Biochemist: The target is a DUF1048 domain-containing protein from unclassified Bacillota, possibly a single domain of it. Its site is mostly helical, mixing nonpolar side chains with charged and polar ones.

Target sequence: MVEELMNRYWDMAMESGPDLEGFVKRAAAGEFGPVSRADITAFLREVEAITIANIETKASEGGVFARMKDEVIQETRAQINELIEKYGEM

Starting minibinder, 67 residues: SELAKQLARLLQGDPSSPSEEEIERLERAIESGEGSEEVRAELARLKRGISNWQNALDEVVEIAEQQ

The two are predicted to dock like this:
């Protein structure tokens, strides 16, 4: 399930831009078939992990991401946790 | 800050790494004569998606550099 959600999310992000909350709302509404709250949590944790790794890679290259690394990571964790509270399992 | 929120949101949808492998696969198919209209259309779609995302990221980064 998580891999299917990942593929669908990347497809949507390419077509219309990244809207993670909008995607999760659609998944929770059953638009992609039966998706449990545990599935949504696992998906969101995967997105979080990929995003944080990307932030660290960009920060290692210097510039804005080096300056703002901790703040952007903190925002990533906060945004993912909020979605898990709304649509997933805490 | 609002800029940190925007950067976090954009990076949650970064298509670059997942799309690079698929782009290489499609380009190899075209080079070996297995290309079709569908293959070429998918390649264009992936490249457009990466370009659109990169343009959005560059805009936010440019604003952040002014801070």
């Amino acid at each position: 399930m998580v891999e299917e959600l990942m593929n669908r999310y990347w497809d949507m992000a390419m077509e219309s831009g990244p809207d993670l909350e909008g995607f999760v709302k659609r998944a929770a509404a059953g638009e992609f078939g039966p998706v449990s709250r545990a599935d949504i949590t696992a998906f969101l944790r995967e997105v979080e992990a990929i995003t944080i790794a990307n932030i660290e890679t960009k920060a290692s290259e210097g510039g804005v991401f080096a300056r703002m690394k901790d703040e952007v990571i903190q925002e990533t964790r906060a945004q993912i946790n909020e979605l898990i509270e709304k649509y997933g399992e805490m | 800050s609002e800029l940190a929120k925007q950067l976090a949101r954009l990076l949650q949808g970064d298509p670059s790494s997942p799309s690079e492998e698929e782009i290489e696969r499609l380009e190899r198919a075209i080079e070996s004569g297995e290309g079709s209209e569908e293959v070429r259309a998918e390649l264009a779609r992936l490249k457009r998606g990466i370009s659109n995302w990169q343009n959005a990221l560059d805009e936010v980064v440019e604003i952040a550099e002014q801070q």

Structural biologist: All structures and effects on binding here are computed, not measured.

Biochemist: What do K5R and N52F do to the starting binder?

Structural biologist: They are predicted to impair binding, so the start remains the working design. In helix 1, Arg5 keeps lysine's contacts with target Glu75 and Gln79 and adds a salt bridge to Glu75. Binder position 52 makes no steady contact either way, while binder Glu65 leaves target Val64. These contacts don't clearly explain the loss.

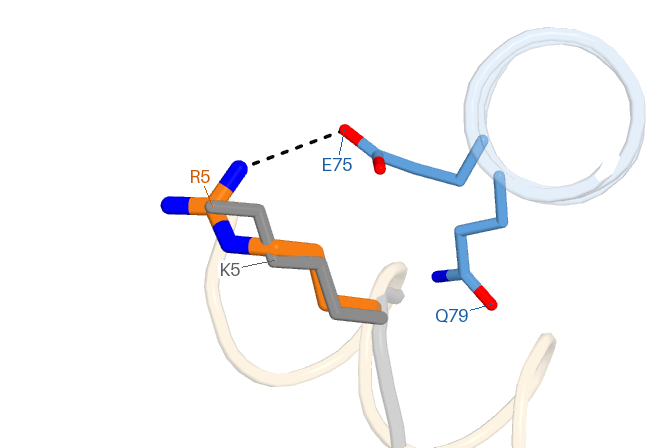
K5R with target Glu75 and Gln79, showing the old side chain in gray, the new in orange and target residues in blue. In every panel, a dashed line is a polar contact in that particular model; the text counts only contacts that most of the models share.

Biochemist: And A8Q with L46I?

Structural biologist: That pair is computed to be unfavorable and is dropped. Gln8 adds a hydrogen bond to target Gln79, and Ile46 rests against target Met14 as leucine did, so the cause is unclear.

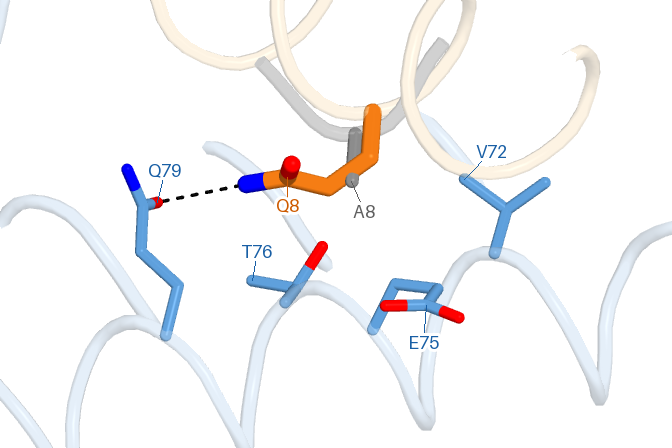
A8Q with target Val72, Glu75, Thr76 and Gln79.

Biochemist: What about K5R, Q12L and P15F?

Structural biologist: This variant is predicted to improve binding greatly and becomes the working design. Leu12 gives up glutamine's hydrogen bond to target Gln79 but nestles among target Leu20, Thr51, Thr76, Gln79 and Ile80. In helix 2, where proline only grazed the target, Phe15 lies against its Trp10, Ala13, Met14 and Pro18. Arg5 keeps lysine's contacts. Burying more nonpolar surface probably helps, though no change is isolated.

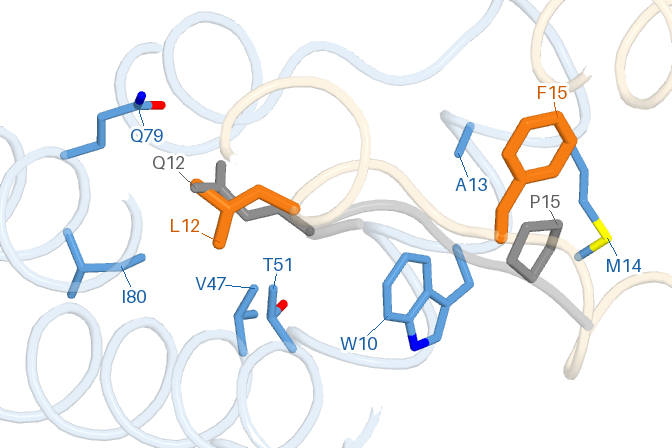
Q12L and P15F with target Trp10, Ala13, Met14, Thr51, Gln79 and Ile80.

Biochemist: How do A4L and R5E fare on that background?

Structural biologist: They are computed to be unfavorable. Glu5 puts a negative charge beside target Glu75, suggesting repulsion. Leu4 reaches more of the target, but binder Ser1 loses its hydrogen bonds to target Glu71, and binder Leu7 leaves target Met68.

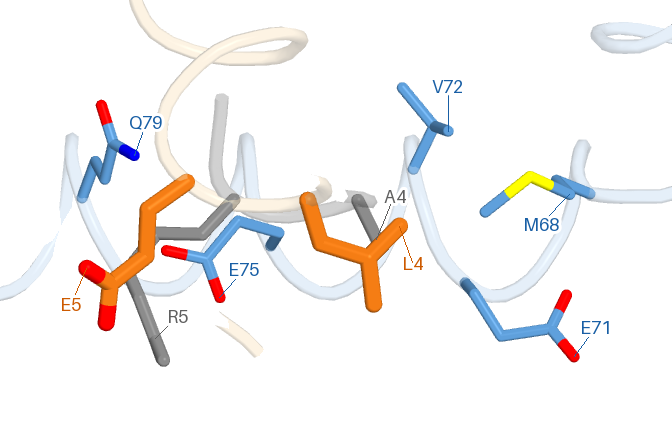
A4L and R5E with target Met68, Glu71 and Glu75.

Biochemist: L3P and L12Q?

Structural biologist: Binding is predicted to be severely impaired. Gln12 regains the hydrogen bond to target Gln79 but loses leucine's contacts with target Leu20, Thr76 and Ile80, which fits a preference for a nonpolar group there. Pro3 only brushes the target, as leucine did, though it might disturb helix 1.

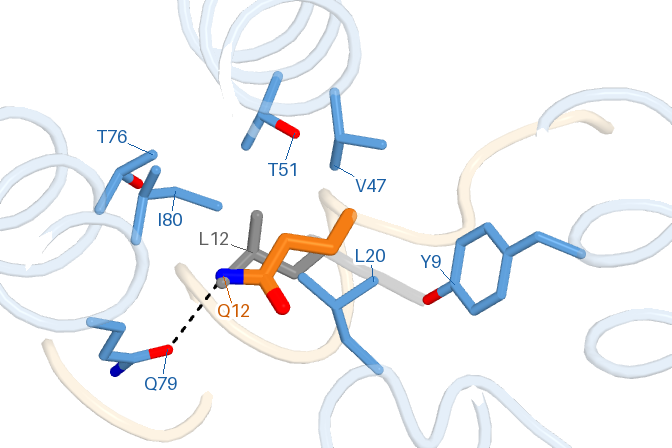
L12Q with target Leu20, Thr51, Thr76, Gln79 and Ile80.

Biochemist: What happens with A4N, A8R and P18S?

Structural biologist: The trio is computed to be strongly unfavorable, with no reliable bound arrangement. Binder Ala4 and Ala8 sat against the target helix carrying Glu71 and Glu75, where larger side chains may not fit. Replacing Pro18, which touched target Trp10, could also matter.

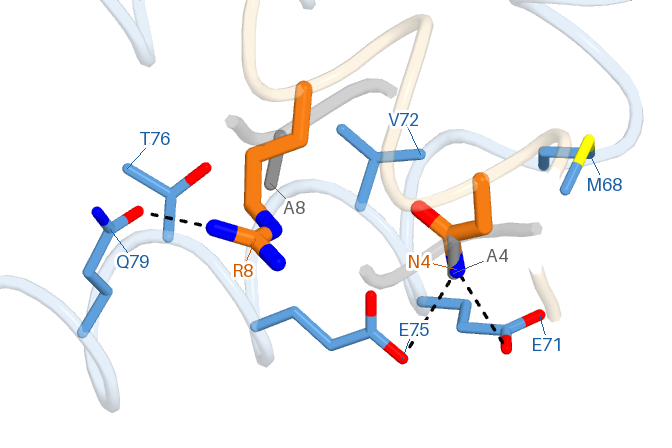
A8R and A4N with target Glu71, Val72, Glu75 and Thr76.

Biochemist: And F15L, P18A and L57Q?

Structural biologist: They are predicted to impair binding greatly. Leu15 keeps target Trp10 but trades Ala13, Met14 and Pro18 for Met6 and Ile50. Binder Ala18 makes no steady contact. A new hydrogen bond from Gln57 to target Lys58 apparently cannot compensate.

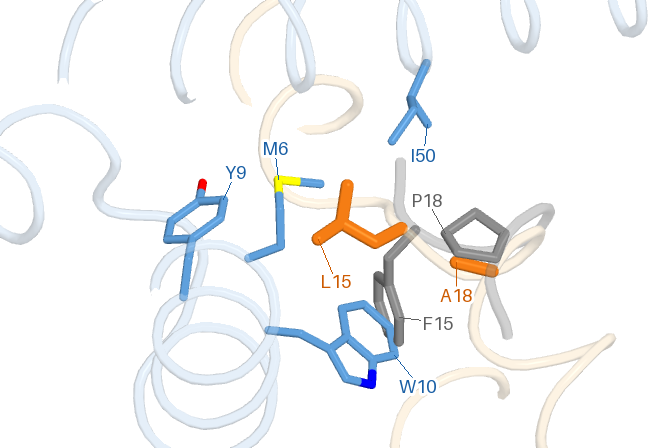
F15L and P18A with target Met6, Tyr9, Trp10 and Ile50, the old binder overlaid on the new pose.

Biochemist: How about G13W, V61F and A64L?

Structural biologist: These are computed to be highly unfavorable, and the binder cannot be placed with confidence. Gly13 skimmed target Tyr9 and Trp10, while binder Val61 and Ala64, in helix 3, both met target Val64. Every change adds bulk, so crowding is plausible.

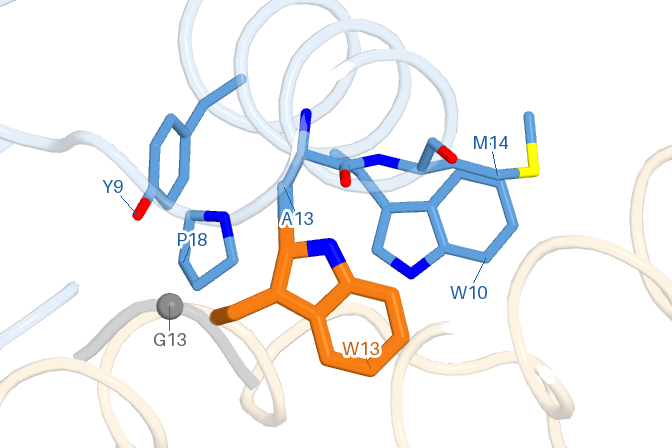
G13W with target Tyr9, Trp10 and Pro18.

Biochemist: S1R, P18I and L57A?

Structural biologist: A large impairment of binding is predicted, without a trustworthy pose to explain it. Previously, Ser1 hydrogen-bonded to target Glu71, binder Pro18 met target Trp10, and Leu57 lightly touched target Phe65.

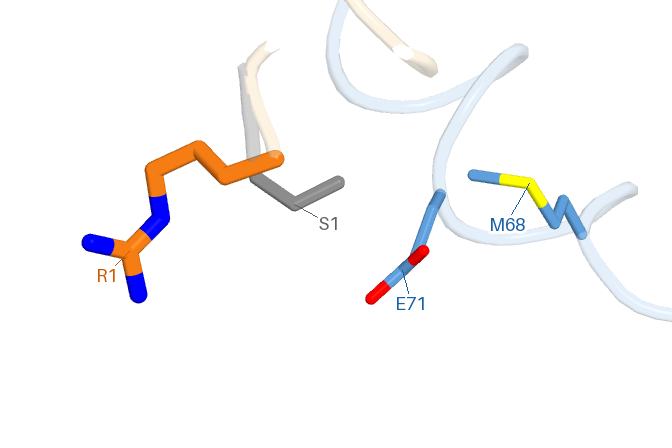
S1R with target Met68 and Glu71.

Biochemist: What do A4Y, D14A and P18H give?

Structural biologist: A variant computed to be strongly unfavorable. Ala14 cannot make aspartate's hydrogen bond to target Asn54, and His18 loses hold of target Trp10. Tyr4 reaches target Met68, but binder Ser1 and Leu7 lose target Glu71 and Phe65 respectively, perhaps because the ring displaces helix 1.

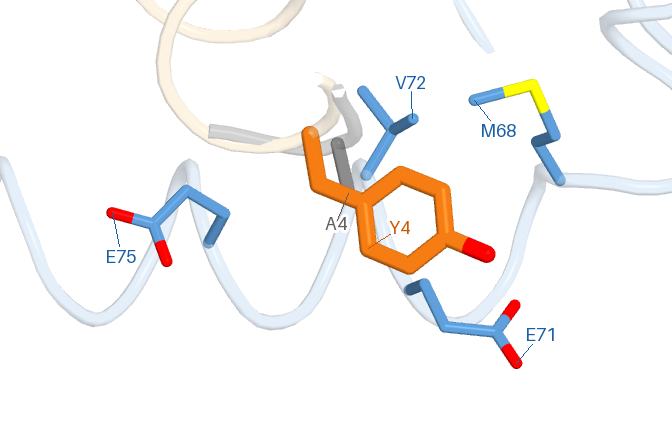
A4Y with target Met68, Glu71, Val72 and Glu75.

Biochemist: And L12S, G13M and S16G?

Structural biologist: They are predicted to impair binding. Small, polar Ser12 hydrogen-bonds to target Tyr9 but abandons leucine's broad packing. Met13 gains contacts with target Tyr9, Trp10 and Ala13, which may offset part of that. Binder position 16 has no steady partner before or after.

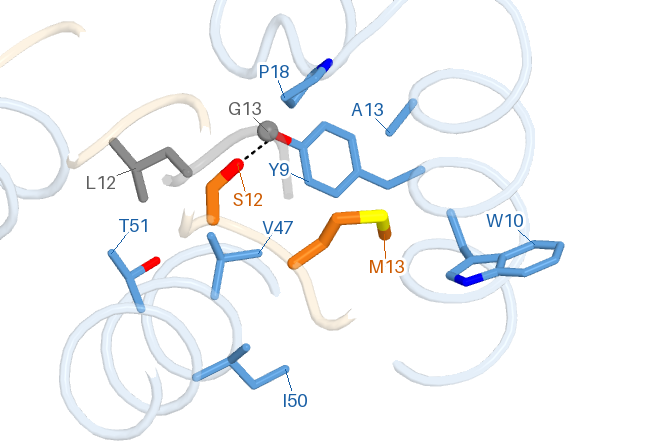
L12S and G13M with target Tyr9, Trp10, Ala13 and Thr51.

Biochemist: What about A4K with R45I?

Structural biologist: That is computed to be very unfavorable, leaving the pose uncertain. Lysine may crowd alanine's place against target Glu71 and Val72, and isoleucine cannot replace the hydrogen bonds from Arg45 to the target backbone at Met14 and Glu15.

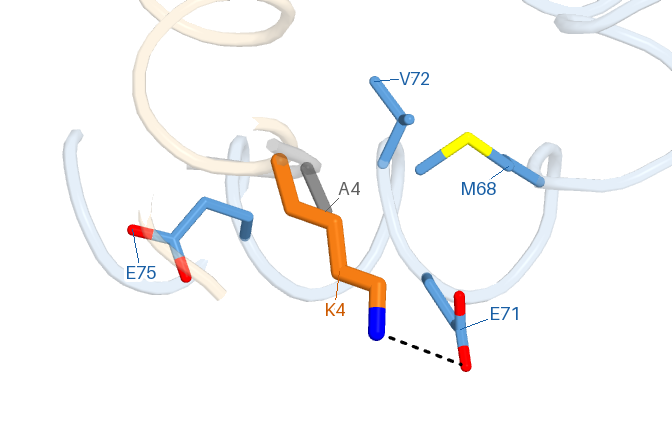
A4K with target Met68, Glu71, Val72 and Glu75.

Biochemist: A8Q and L11K?

Structural biologist: They are predicted to impair binding sharply, and no dependable complex emerges. Leu11 lay against target Ile55, Lys58 and Phe65. Lysine would probably put a charge among nonpolar groups and near another positive charge, while Gln8 again enlarges a close contact.

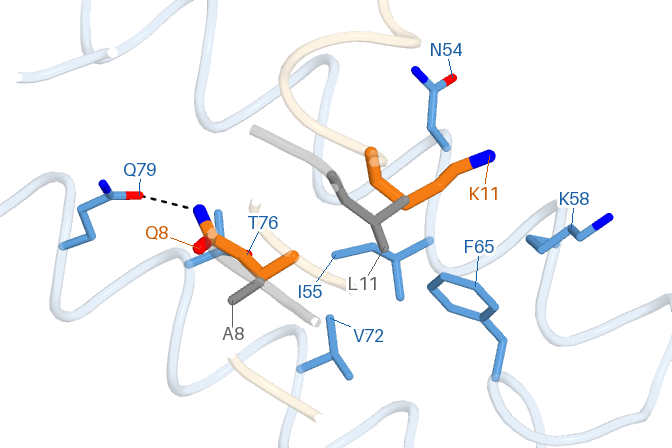
L11K and A8Q with target Ile55, Lys58, Phe65 and Thr76.

Biochemist: And S1R with A8I?

Structural biologist: This pair is computed to be highly unfavorable, again with the placement unresolved. Branched isoleucine may not fit where alanine met target Glu75 and Thr76, or serine's bonding to target Glu71 may be missed.

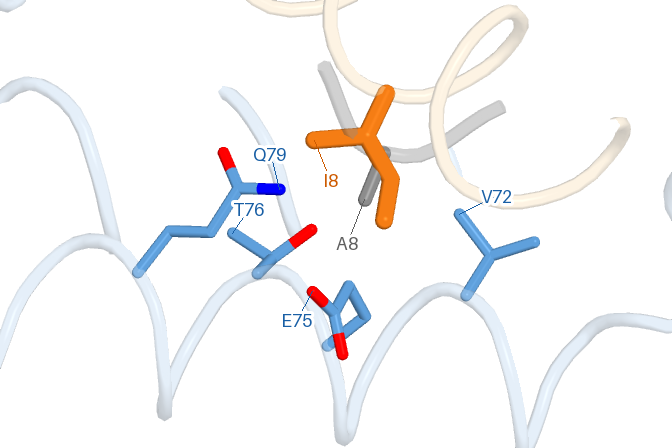
A8I with target Val72, Glu75, Thr76 and Gln79.

Biochemist: How do R5N, D14S and F15W fare?

Structural biologist: Binding is predicted to be greatly impaired. Asn5 hydrogen-bonds to target Glu75 but loses Gln79, and Ser14 loses the hydrogen bond to target Asn54. Trp15 leaves phenylalanine's partners for target Met6, Tyr9 and Val47, so the larger ring may not suit the original spot.

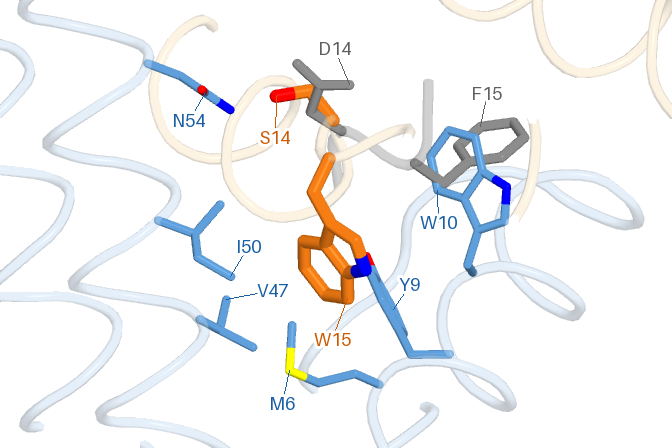
F15W and D14S with target Met6, Tyr9, Trp10, Val47 and Asn54, the old binder overlaid on the new pose.

Biochemist: F15I and A64I?

Structural biologist: They are computed to be strongly unfavorable. Ile15 keeps target Ala13 and Met14 but loses Trp10 and Pro18, suggesting that a flat ring covers this patch better. Ile64 gains target Met68 as binder Leu7 loses it.

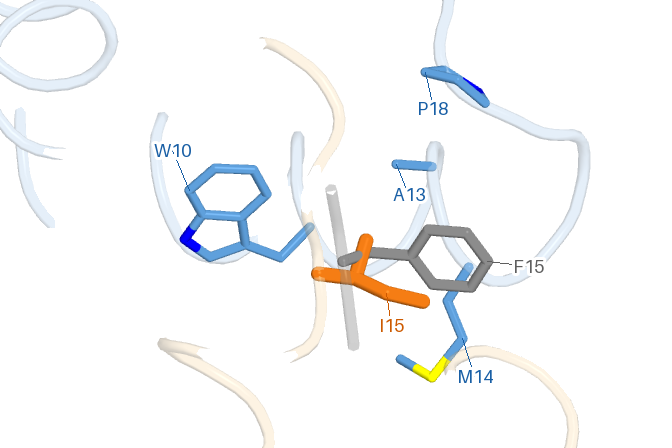
F15I with target Trp10, Ala13, Met14 and Pro18.

Biochemist: What about L7F and E22A?

Structural biologist: The pair is predicted to impair binding. Phe7 adds target Val64 to leucine's partners, but binder Val61 loses that same residue and binder Leu11 loses target Phe65, as though the ring displaces its neighbors. Ala22 gives up only a faint touch on target Met14.

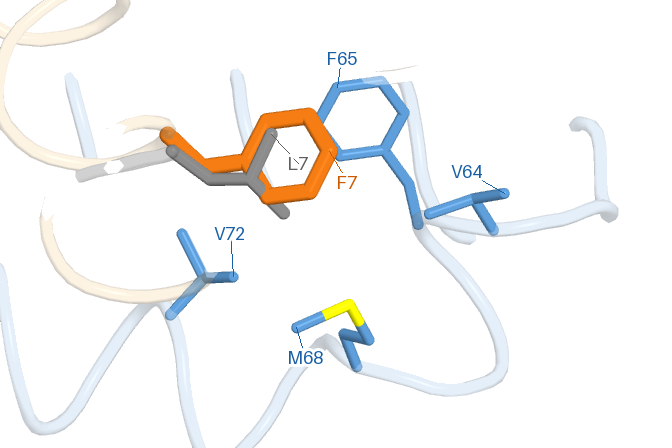
L7F with target Val64, Phe65, Met68 and Val72.

Biochemist: And P18Q with I63E?

Structural biologist: This variant is computed to be favorable and becomes the working design. Gln18 rests on target Trp10 as proline did, and binder Ser19 gains a hydrogen bond to it. Binder Phe15 exchanges target Met14 for Met6 and Tyr9, while binder Asp14 loses its bond to target Asn54. Position 63 has no steady target contact either way, and glutamate may suit solvent better there. Either change could be responsible.

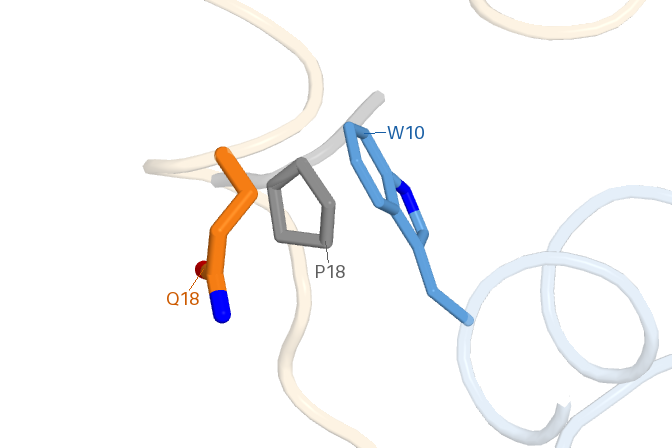
P18Q with target Trp10.

Biochemist: Which design is best overall?

Structural biologist: That one, carrying K5R, Q12L, P15F, P18Q and I63E. It is predicted to bind far better than the start, with a confidently modelled interface.

Final sequence: SELARQLARLLLGDFSSQSEEEIERLERAIESGEGSEEVRAELARLKRGISNWQNALDEVVEEAEQQ

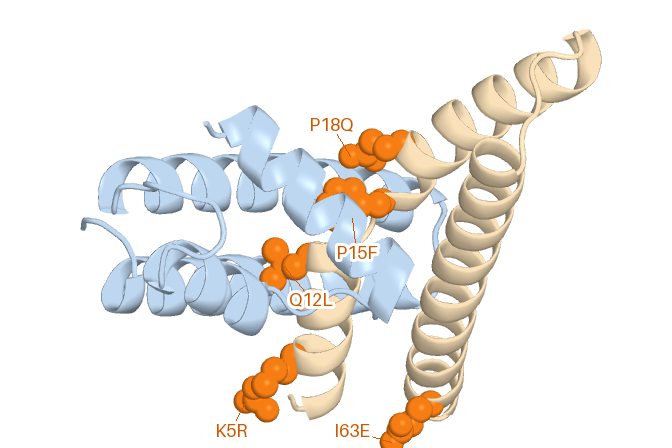
The final complex, with the target pale blue, the binder pale orange and side chains that differ from the start as orange spheres.

Biochemist: So what does this target want from a binder?

Structural biologist: The predictions favor a nonpolar face on helix 1: Leu7 against target Phe65, Met68 and Val72, Leu11 against target Ile55 and Phe65, and Leu12 reaching target Leu20 and Ile80. In helix 2, they favor Phe15 and Gln18 around target Trp10. In helix 3, binder Val61 and Ala64 cover target Phe65 and Val64. Polar binder residues meet the target's acidic ones: Ser1 at Glu71, Arg5 at Glu75, and Arg45 at Asp11 and Glu15.

They argue against enlarging binder Ala4, Ala8, Leu7 or Ala64, a negative charge at position 5, polar side chains at 11 or 12, and leucine, isoleucine or tryptophan at 15. Because the changes come in groups, each preference is an inference.